An antibody Fv against a DUF721 domain

The starting design is an antibody Fv that sits on a mostly helical face of a DUF721 domain-containing protein from a Saprospiraceae bacterium. All structures and outcomes here are model predictions, and none comes from an experiment.

Target: MIRKHNDQPLKEILQEWIKSRKMENRLNLSRIREVWSEEMGTSINQYTREMKIIRRKLFIAIDSAPLREELHLNRDKIRVRMNAALGEEYLEEVVVRG

Starting design: VH: QVQLVQSGAEVKKPGASVKVSCKASGYTFTDYPISWVRQAPGQGLEWMGVIFPGGDTTYAQKLQGRVTMTTDTSTSTAYMELRSLRSDDTAVYYCARTLMGATRVWGQGTTVTVSS VL: DIQMTQSPSSLSASVGDRVTITCRASEDIGFWLSWYQQKPGKAPKLLIYAADNLETGVPSRFSGSGSGTDFTLTISSLQPEDFATYYCQQGYKGPTFGQGTKLEIK

Predicted structure:
Amino acid sequence: MIRKHNDQPLKEILQEWIKSRKMENRLNLSRIREVWSEEMGTSINQYTREMKIIRRKLFIAIDSAPLREELHLNRDKIRVRMNAALGEEYLEEVVVRG
Amino acid sequence: QVQLVQSGAEVKKPGASVKVSCKASGYTFTDYPISWVRQAPGQGLEWMGVIFPGGDTTYAQKLQGRVTMTTDTSTSTAYMELRSLRSDDTAVYYCARTLMGATRVWGQGTTVTVSS
Amino acid sequence: DIQMTQSPSSLSASVGDRVTITCRASEDIGFWLSWYQQKPGKAPKLLIYAADNLETGVPSRFSGSGSGTDFTLTISSLQPEDFATYYCQQGYKGPTFGQGTKLEIK
């Protein structure tokens, strides 16, 4: 059978790929939030306002300036630990912001 | 200069309560929680709990129900109250400023002696 | 609770010696380990945090290593002022301290 109609299947394949990527992002973020809550202790969790993943970068909003500085200095340790929890090298970078 | 200055030594009888103060200076009080750690004579360090400037607390399980930690942000002061004192509560009590699970700044310690 | 076991409980060493103190956690604590020095009558002093980060103002002869469950504090060339009791502490879940290691200098 010869394939002849690429415009409809291509649009549907692209939409499914986008949905799959969004689902992966949500699942990984959920796992990372769980690990963060468990591993960073009461101090860090109390100052953590928001976490999100954009293009394999973990963004963490921290409400304490001295804590932001220390987390920034240790961001590669955080990246390694979170990736270990995901079971793969998913995060490329950790970014700590105010 | 960053400092934590604690209230003076206390001598108490069993069943009484003690309230230790910890005055912070040299930094923005609301950027750090305050932990309390005690050390009985000849013994190691024992974590008691932590209080955040907004009033949230977490206590060591063995002390739950007997300890209350508070802050007064207008005076940059933390307080720890331990009730129903027993002889094995005799210790030096430290307040400490904690960051990233580590305790970088310690008060000078407050000796509490519980004896009949 | 996470138990922190230090080894040895005490040791004697000479000025100039290399000294190692170990700390074992009862479960994986990642890199959330700190080391403290305490001299008699004084509050503890932070030496190492996040397993291997040297605290500002601490001499470079002190170093930390390890991750997961096994951690080491090393003093590369012991000085007379280093006699003290050393404690490890996990900051992962409900902080707990090791029982301490007393270092005596001959």
């Amino acid at each position: 059978m010869i394939r002849k109609h690429n415009d409809q299947p291509l649009k549907e394949i692209l939409q499914e790929w986008i949905k799959s990527r969004k689902m992966e992002n949500r699942l990984n973020l959920s796992r990372i939030r769980e690990v963060w809550s468990e591993e960073m202790g009461t101090s860090i969790n109390q100052y953590t306002r928001e976490m999100k993943i954009i293009r394999r970068k973990l963004f963490i909003a921290i409400d304490s300036a001295p804590l932001r500085e220390e987390l920034h200095l240790n961001r590669d340790k955080i990246r390694v630990r979170m990736n270990a929890a995901l079971g793969e090298e998913y995060l490329e970078e950790v970014v700590v912001r105010g | 200069q960053v400092q934590l200055v604690q209230s003076g030594a206390e001598v108490k009888k069993p069943g009484a309560s003690v309230k230790v103060s910890c005055k912070a200076s040299g930094y923005t009080f609301t950027d750090y929680p305050i932990s309390w750690v005690r050390q009985a004579p000849g013994q190691g360090l024992e974590w008691m709990g932590v209080i955040f400037p907004g009033g949230d607390t977490t206590y060591a399980q063995k002390l739950q129900g007997r300890v209350t930690m508070t802050t007064d942000t207008s005076t940059s002061t933390a307080y720890m109250e331990l009730r129903s004192l027993r002889s094995d509560d005799t210790a030096v009590y430290y307040c400490a400023r904690t960051l990233m699970g580590a305790t970088r700044v310690w008060g000078q310690g407050t000796t509490v002696t519980v004896s009949s | 609770d996470i138990q922190m076991t230090q080894s040895p409980s005490s040791l004697s060493a000479s000025v100039g010696d290399r000294v190692t103190i170990t700390c074992r956690a009862s479960e994986d604590i990642g890199f959330w380990l700190s080391w403290y020095q305490q001299k008699p009558g004084k509050a503890p002093k932070l030496l190492i945090y996040a397993a291997d980060n040297l605290e500002t103002g601490v001499p470079s002869r002190f170093s930390g290593s390890g991750s997961g469950t096994d951690f080491t504090l090393t003093i590369s060339s012991l000085q007379p002022e280093d006699f003290a009791t050393y404690y490890c502490q996990q900051g992962y879940k409900g902080p707990t301290f090791g029982q301490g290691t007393k270092l005596e200098i001959k």

Binder residues are marked HC for the heavy chain or LC for the light chain, and unmarked residues are the target's. Numbering runs sequentially along each chain, without an antibody numbering scheme.

CDR-H1 gathers around Y47 and P66, while CDR-H2 lies along the helix from T42 to Y47. CDR-H3 rests on the helix running from P66 to N74. On the light-chain side, CDR-L1 covers M40, I44 and I78, CDR-L3 meets E38 and E39, and two aspartates pair with K77 and R81.

The first mutant, HC M100W, is predicted to bind more weakly than the starting design. The methionine in CDR-H3 lies against E70, L71 and N74, whereas the tryptophan mutant cannot be placed reliably. A flexible chain can follow the surface of a helix, and a rigid indole may be too bulky here.

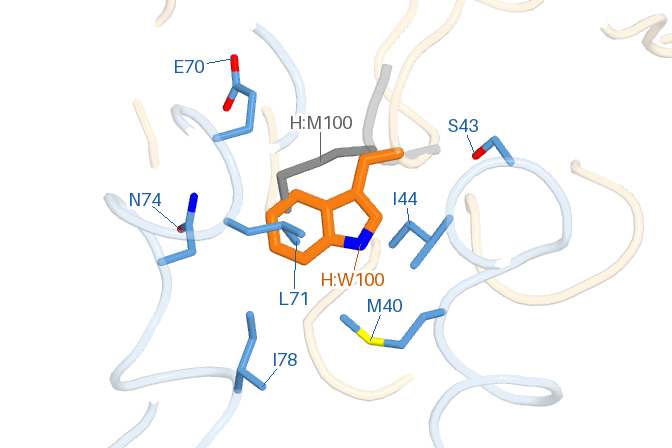
HC M100W near E70, L71 and N74, with the old side chain gray, the new one orange and target residues blue. The close-ups each come from a single predicted structure, whose polar contacts are dashed; the text counts only contacts that most of the models share.

With LC D52G, predicted affinity decreases. The aspartate in CDR-L2 forms a salt bridge with K77, which glycine cannot do. Losing that pair is a plausible cause, though the mutant's pose is too uncertain to confirm it.

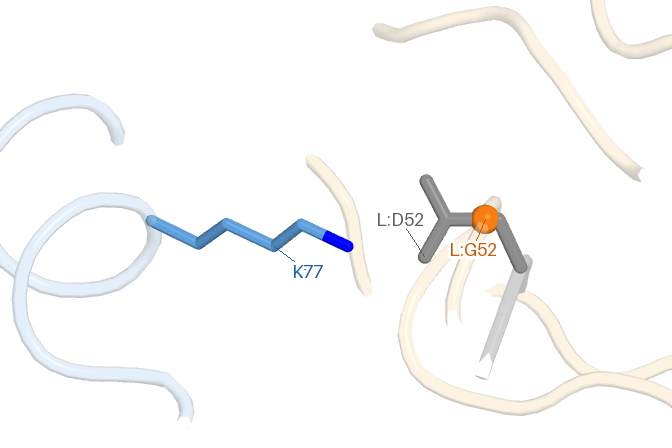
LC D52G beside K77.

LC Y92W leaves predicted binding essentially unchanged. The tyrosine in CDR-L3 leans on E39, and the larger tryptophan reaches M40 as well. The extra surface brings no evident benefit, so the tyrosine stays.

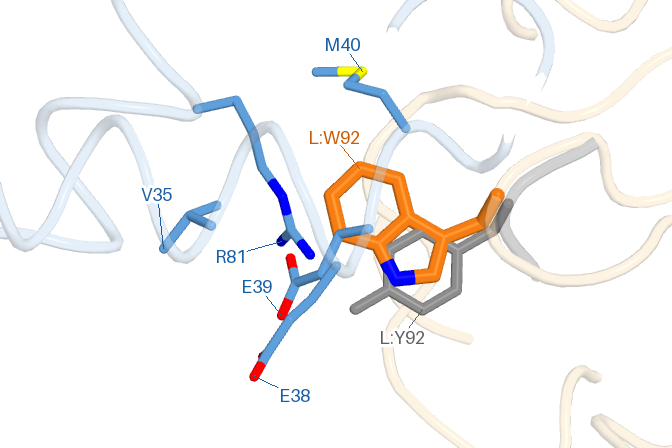
LC Y92W with E38, E39 and M40.

For HC L99K, predicted binding is sharply reduced. This CDR-H3 leucine nestles against P66, L67 and the side chain of E70. Lysine might seem a natural partner for the glutamate, but no dependable pose emerges. It probably puts a charge where the surface needs hydrophobic cover.

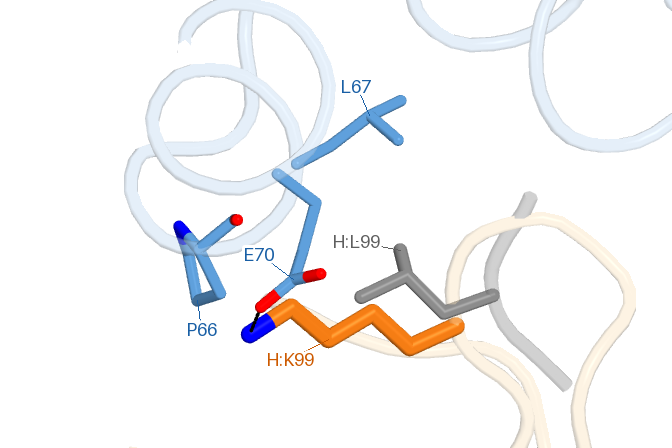
HC L99K with P66, L67 and E70.

HC F52Y is predicted to bind more tightly and becomes the best design so far. The phenylalanine in CDR-H2 touches T42, S43, Q46 and Y47, while the tyrosine keeps only Q46. The new contacts appear across the interface, where LC Y92 now meets G41 and hydrogen-bonds to the backbones of E38 and T42. The added hydroxyl may favor a slightly different seating of the whole Fv, since the local contacts do not explain the gain.

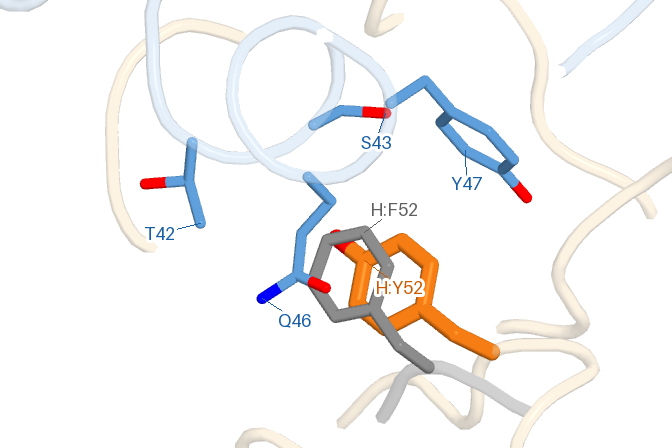
HC F52Y with T42, S43, Q46 and Y47.

On this new background, LC Y92Q lowers predicted affinity. The glutamine rests on E39 and hydrogen-bonds to its backbone, but gives up the tyrosine's contacts with E38, G41 and T42. That looks like a poor exchange, loosening the hold of CDR-L3 on the turn between two target helices.

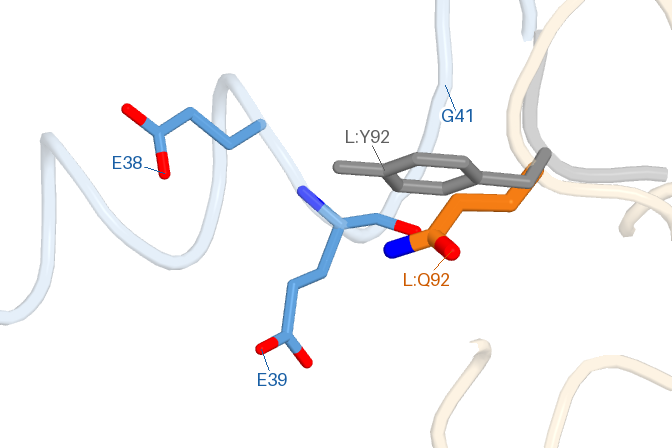
LC Y92Q with E38, E39 and G41.

With LC Y92K, predicted affinity increases, and the edit is carried forward alongside HC F52Y. Lysine retains hydrogen bonds to the backbones of E38 and T42, trades the G41 contact for E39, and adds a salt bridge to E38. Its neighbor LC K93 also pairs with E38. A positive charge probably suits this acidic helix end, especially when the backbone bonds survive.

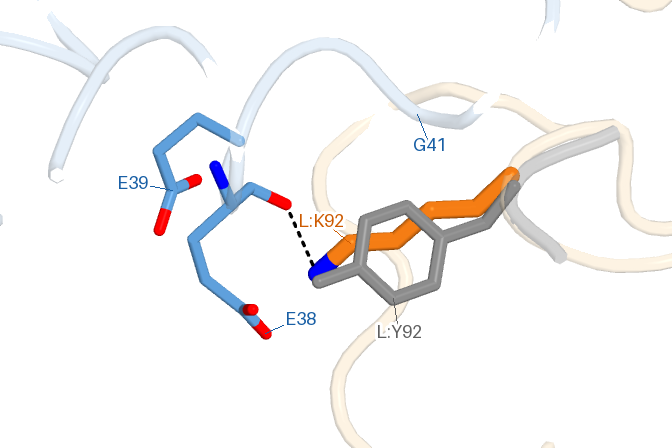
LC Y92K with E38, E39 and G41.

HC D56N is predicted to bind more weakly than the best design so far. In this background, aspartate and asparagine alike only graze Q46 from CDR-H2. Farther away, LC Y49 loses its hydrogen bond to E70, and LC K92 and LC K93 lose their salt bridges to E38. Those losses may account for the decline, but it is unclear how so small an edit would cause them.

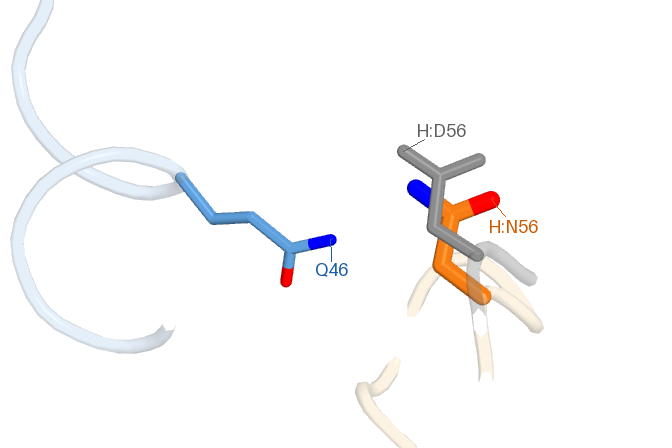
HC D56N beside Q46.

Predicted affinity falls steeply with HC L99R. Arginine still touches P66 and E70 and even forms a salt bridge with the glutamate, but it loses the leucine's contact with L67. Together with the lysine result, this suggests that a charge pair cannot replace compact hydrophobic packing here.

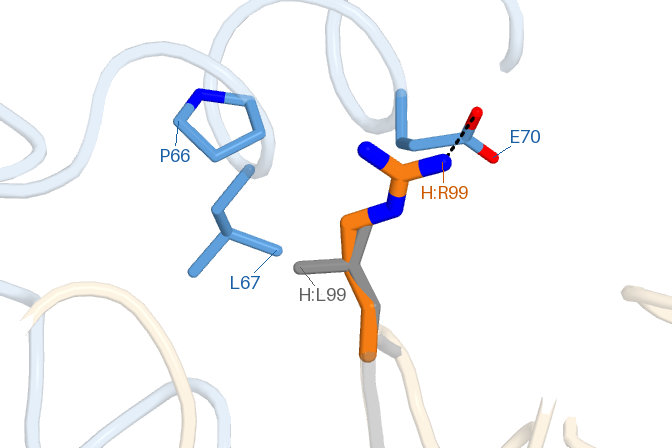
HC L99R with P66, L67 and E70.

LC D52G, now tried on the design carrying HC F52Y + LC Y92K, again reduces predicted binding. This time the pose is interpretable, and glycine makes only a glancing contact with K77 in place of the salt bridge. The same result on both backgrounds supports a real role for the carboxylate in the model.

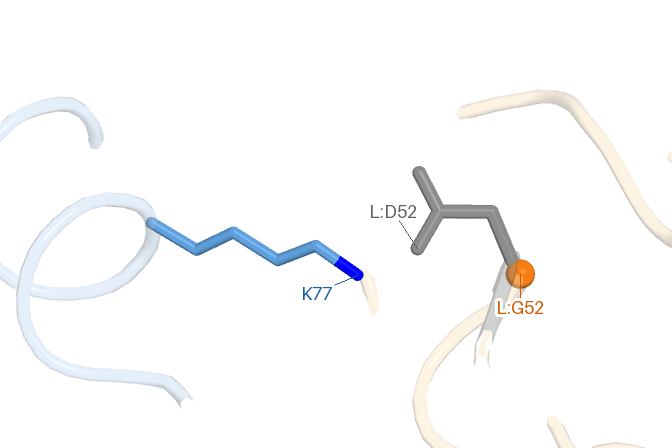
LC D52G beside K77.

LC W32F improves predicted binding and joins the best design so far. The tryptophan in CDR-L1 covers M40 and I44 and donates a hydrogen bond to the E39 backbone. Phenylalanine gives up that bond but keeps both hydrophobic contacts, and HC Y52 gains a hydrogen bond to T42. The smaller ring may let the Fv settle more comfortably against the target.

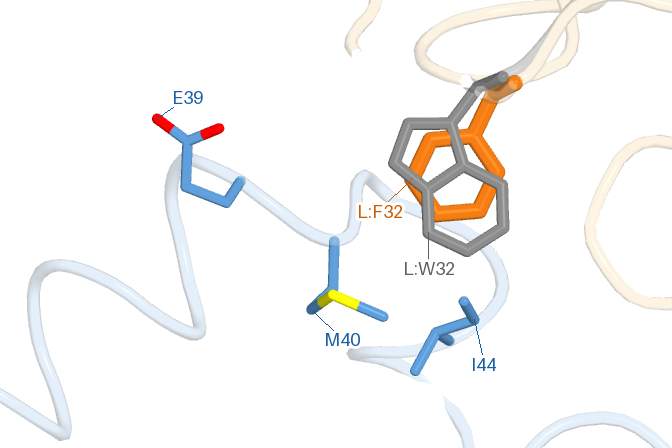
LC W32F with E39, M40 and I44.

HC Y52D is predicted to bind far more weakly. The tyrosine by now hydrogen-bonds to T42 and lies over S43 and Q46, whereas aspartate reaches only Q46. CDR-H1 suffers too, as HC T30 loses its backbone hydrogen bond to Y47 and HC D31 lets go of S64. A short, charged side chain apparently cannot stand in for a ring that spans the helix and may steady the adjacent loop.

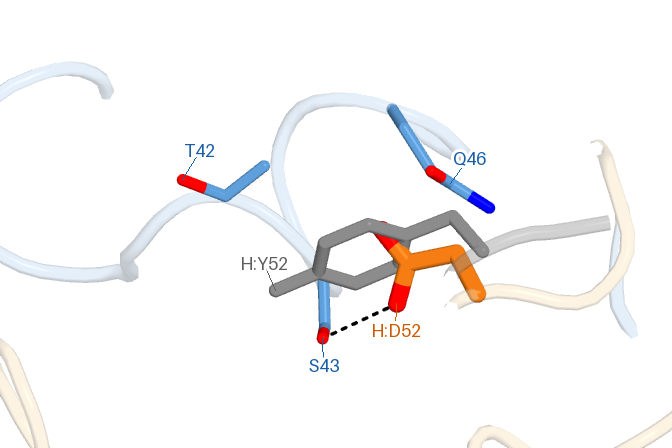
HC Y52D with T42, S43 and Q46.

LC G30D brings a large decrease in predicted affinity. The glycine in CDR-L1 just brushes R81, so an aspartate could in principle pair with it, but the mutant has no trustworthy pose. The loop may need glycine's small size or backbone freedom, or the new charge may be repelled by nearby E39. The contacts cannot decide among these.

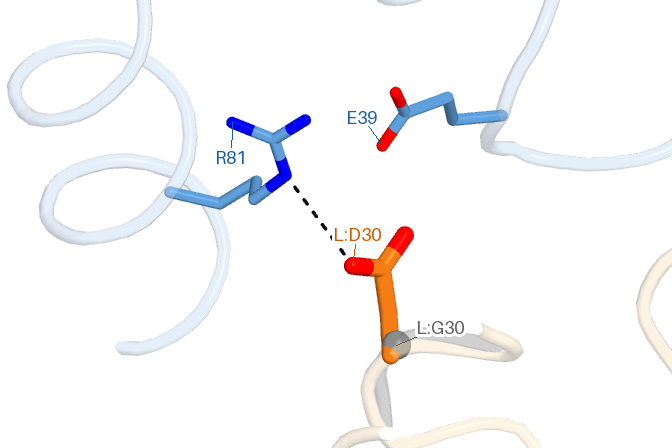
LC G30D with E39 and R81.

With HC D56F, predicted binding is about the same. The aspartate, which hydrogen-bonds to Q46 in the best design so far, gives way to a ring resting on that residue. HC Y52 also swaps its hydrogen bond to T42 for simple packing. The exchanges seem to balance, and the edit is not kept.

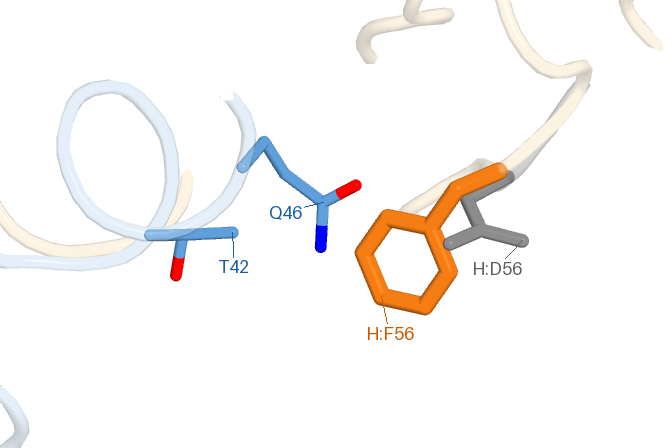
HC D56F with T42 and Q46.

HC D56G also makes no appreciable difference to predicted affinity, and the aspartate stays. Glycine loses the Q46 hydrogen bond and finds no lasting contact of its own. That bond therefore seems to contribute little, which also argues against a local explanation for the asparagine result.

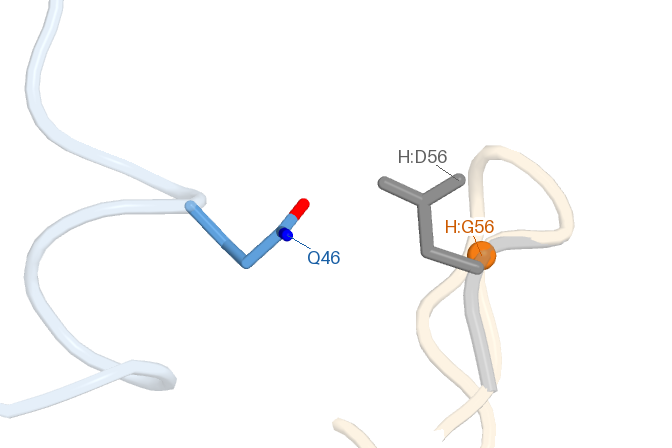
HC D56G beside Q46.

The best design overall is HC F52Y + LC Y92K + LC W32F. It is predicted to bind much more tightly than the start, with a confidently modelled interface.

Final design: VH: QVQLVQSGAEVKKPGASVKVSCKASGYTFTDYPISWVRQAPGQGLEWMGVIYPGGDTTYAQKLQGRVTMTTDTSTSTAYMELRSLRSDDTAVYYCARTLMGATRVWGQGTTVTVSS VL: DIQMTQSPSSLSASVGDRVTITCRASEDIGFFLSWYQQKPGKAPKLLIYAADNLETGVPSRFSGSGSGTDFTLTISSLQPEDFATYYCQQGKKGPTFGQGTKLEIK

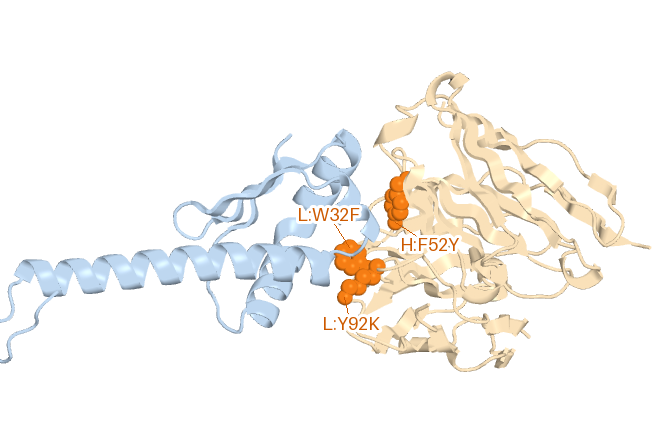
The final complex, with the target pale blue, the binder pale orange and the side chains changed from the start shown as orange spheres.

Against this target, the predictions favor well-fitted hydrophobic side chains on the helices. They favor leucine at HC 99 over P66 and L67, flexible methionine at HC 100 against I44, L67 and L71, and phenylalanine at LC 32 over M40 and I44. HC 52 does best with tyrosine, which combines a ring along S43 and Q46 with a hydrogen bond to T42.

Among the polar contacts, they favor aspartate at LC 52 opposite K77 and lysine at LC 92 beside E38 and E39. That lysine's salt bridge is absent from the final model while its bonds to the target backbone persist, so those may be the steadier feature. The CDR-H1 contacts with Y47, S64 and P66 and the pairing of LC D28 with R81 are also present in the final design, but were never edited directly.

The predictions argue against positive charge at HC 99, tryptophan at HC 100, glutamine at LC 92, glycine at LC 52, and aspartate at HC 52 or LC 30. HC 56 tolerates phenylalanine or glycine, though asparagine fares worse. An opposite charge nearby is not enough reason for an edit here, particularly if it costs hydrophobic packing.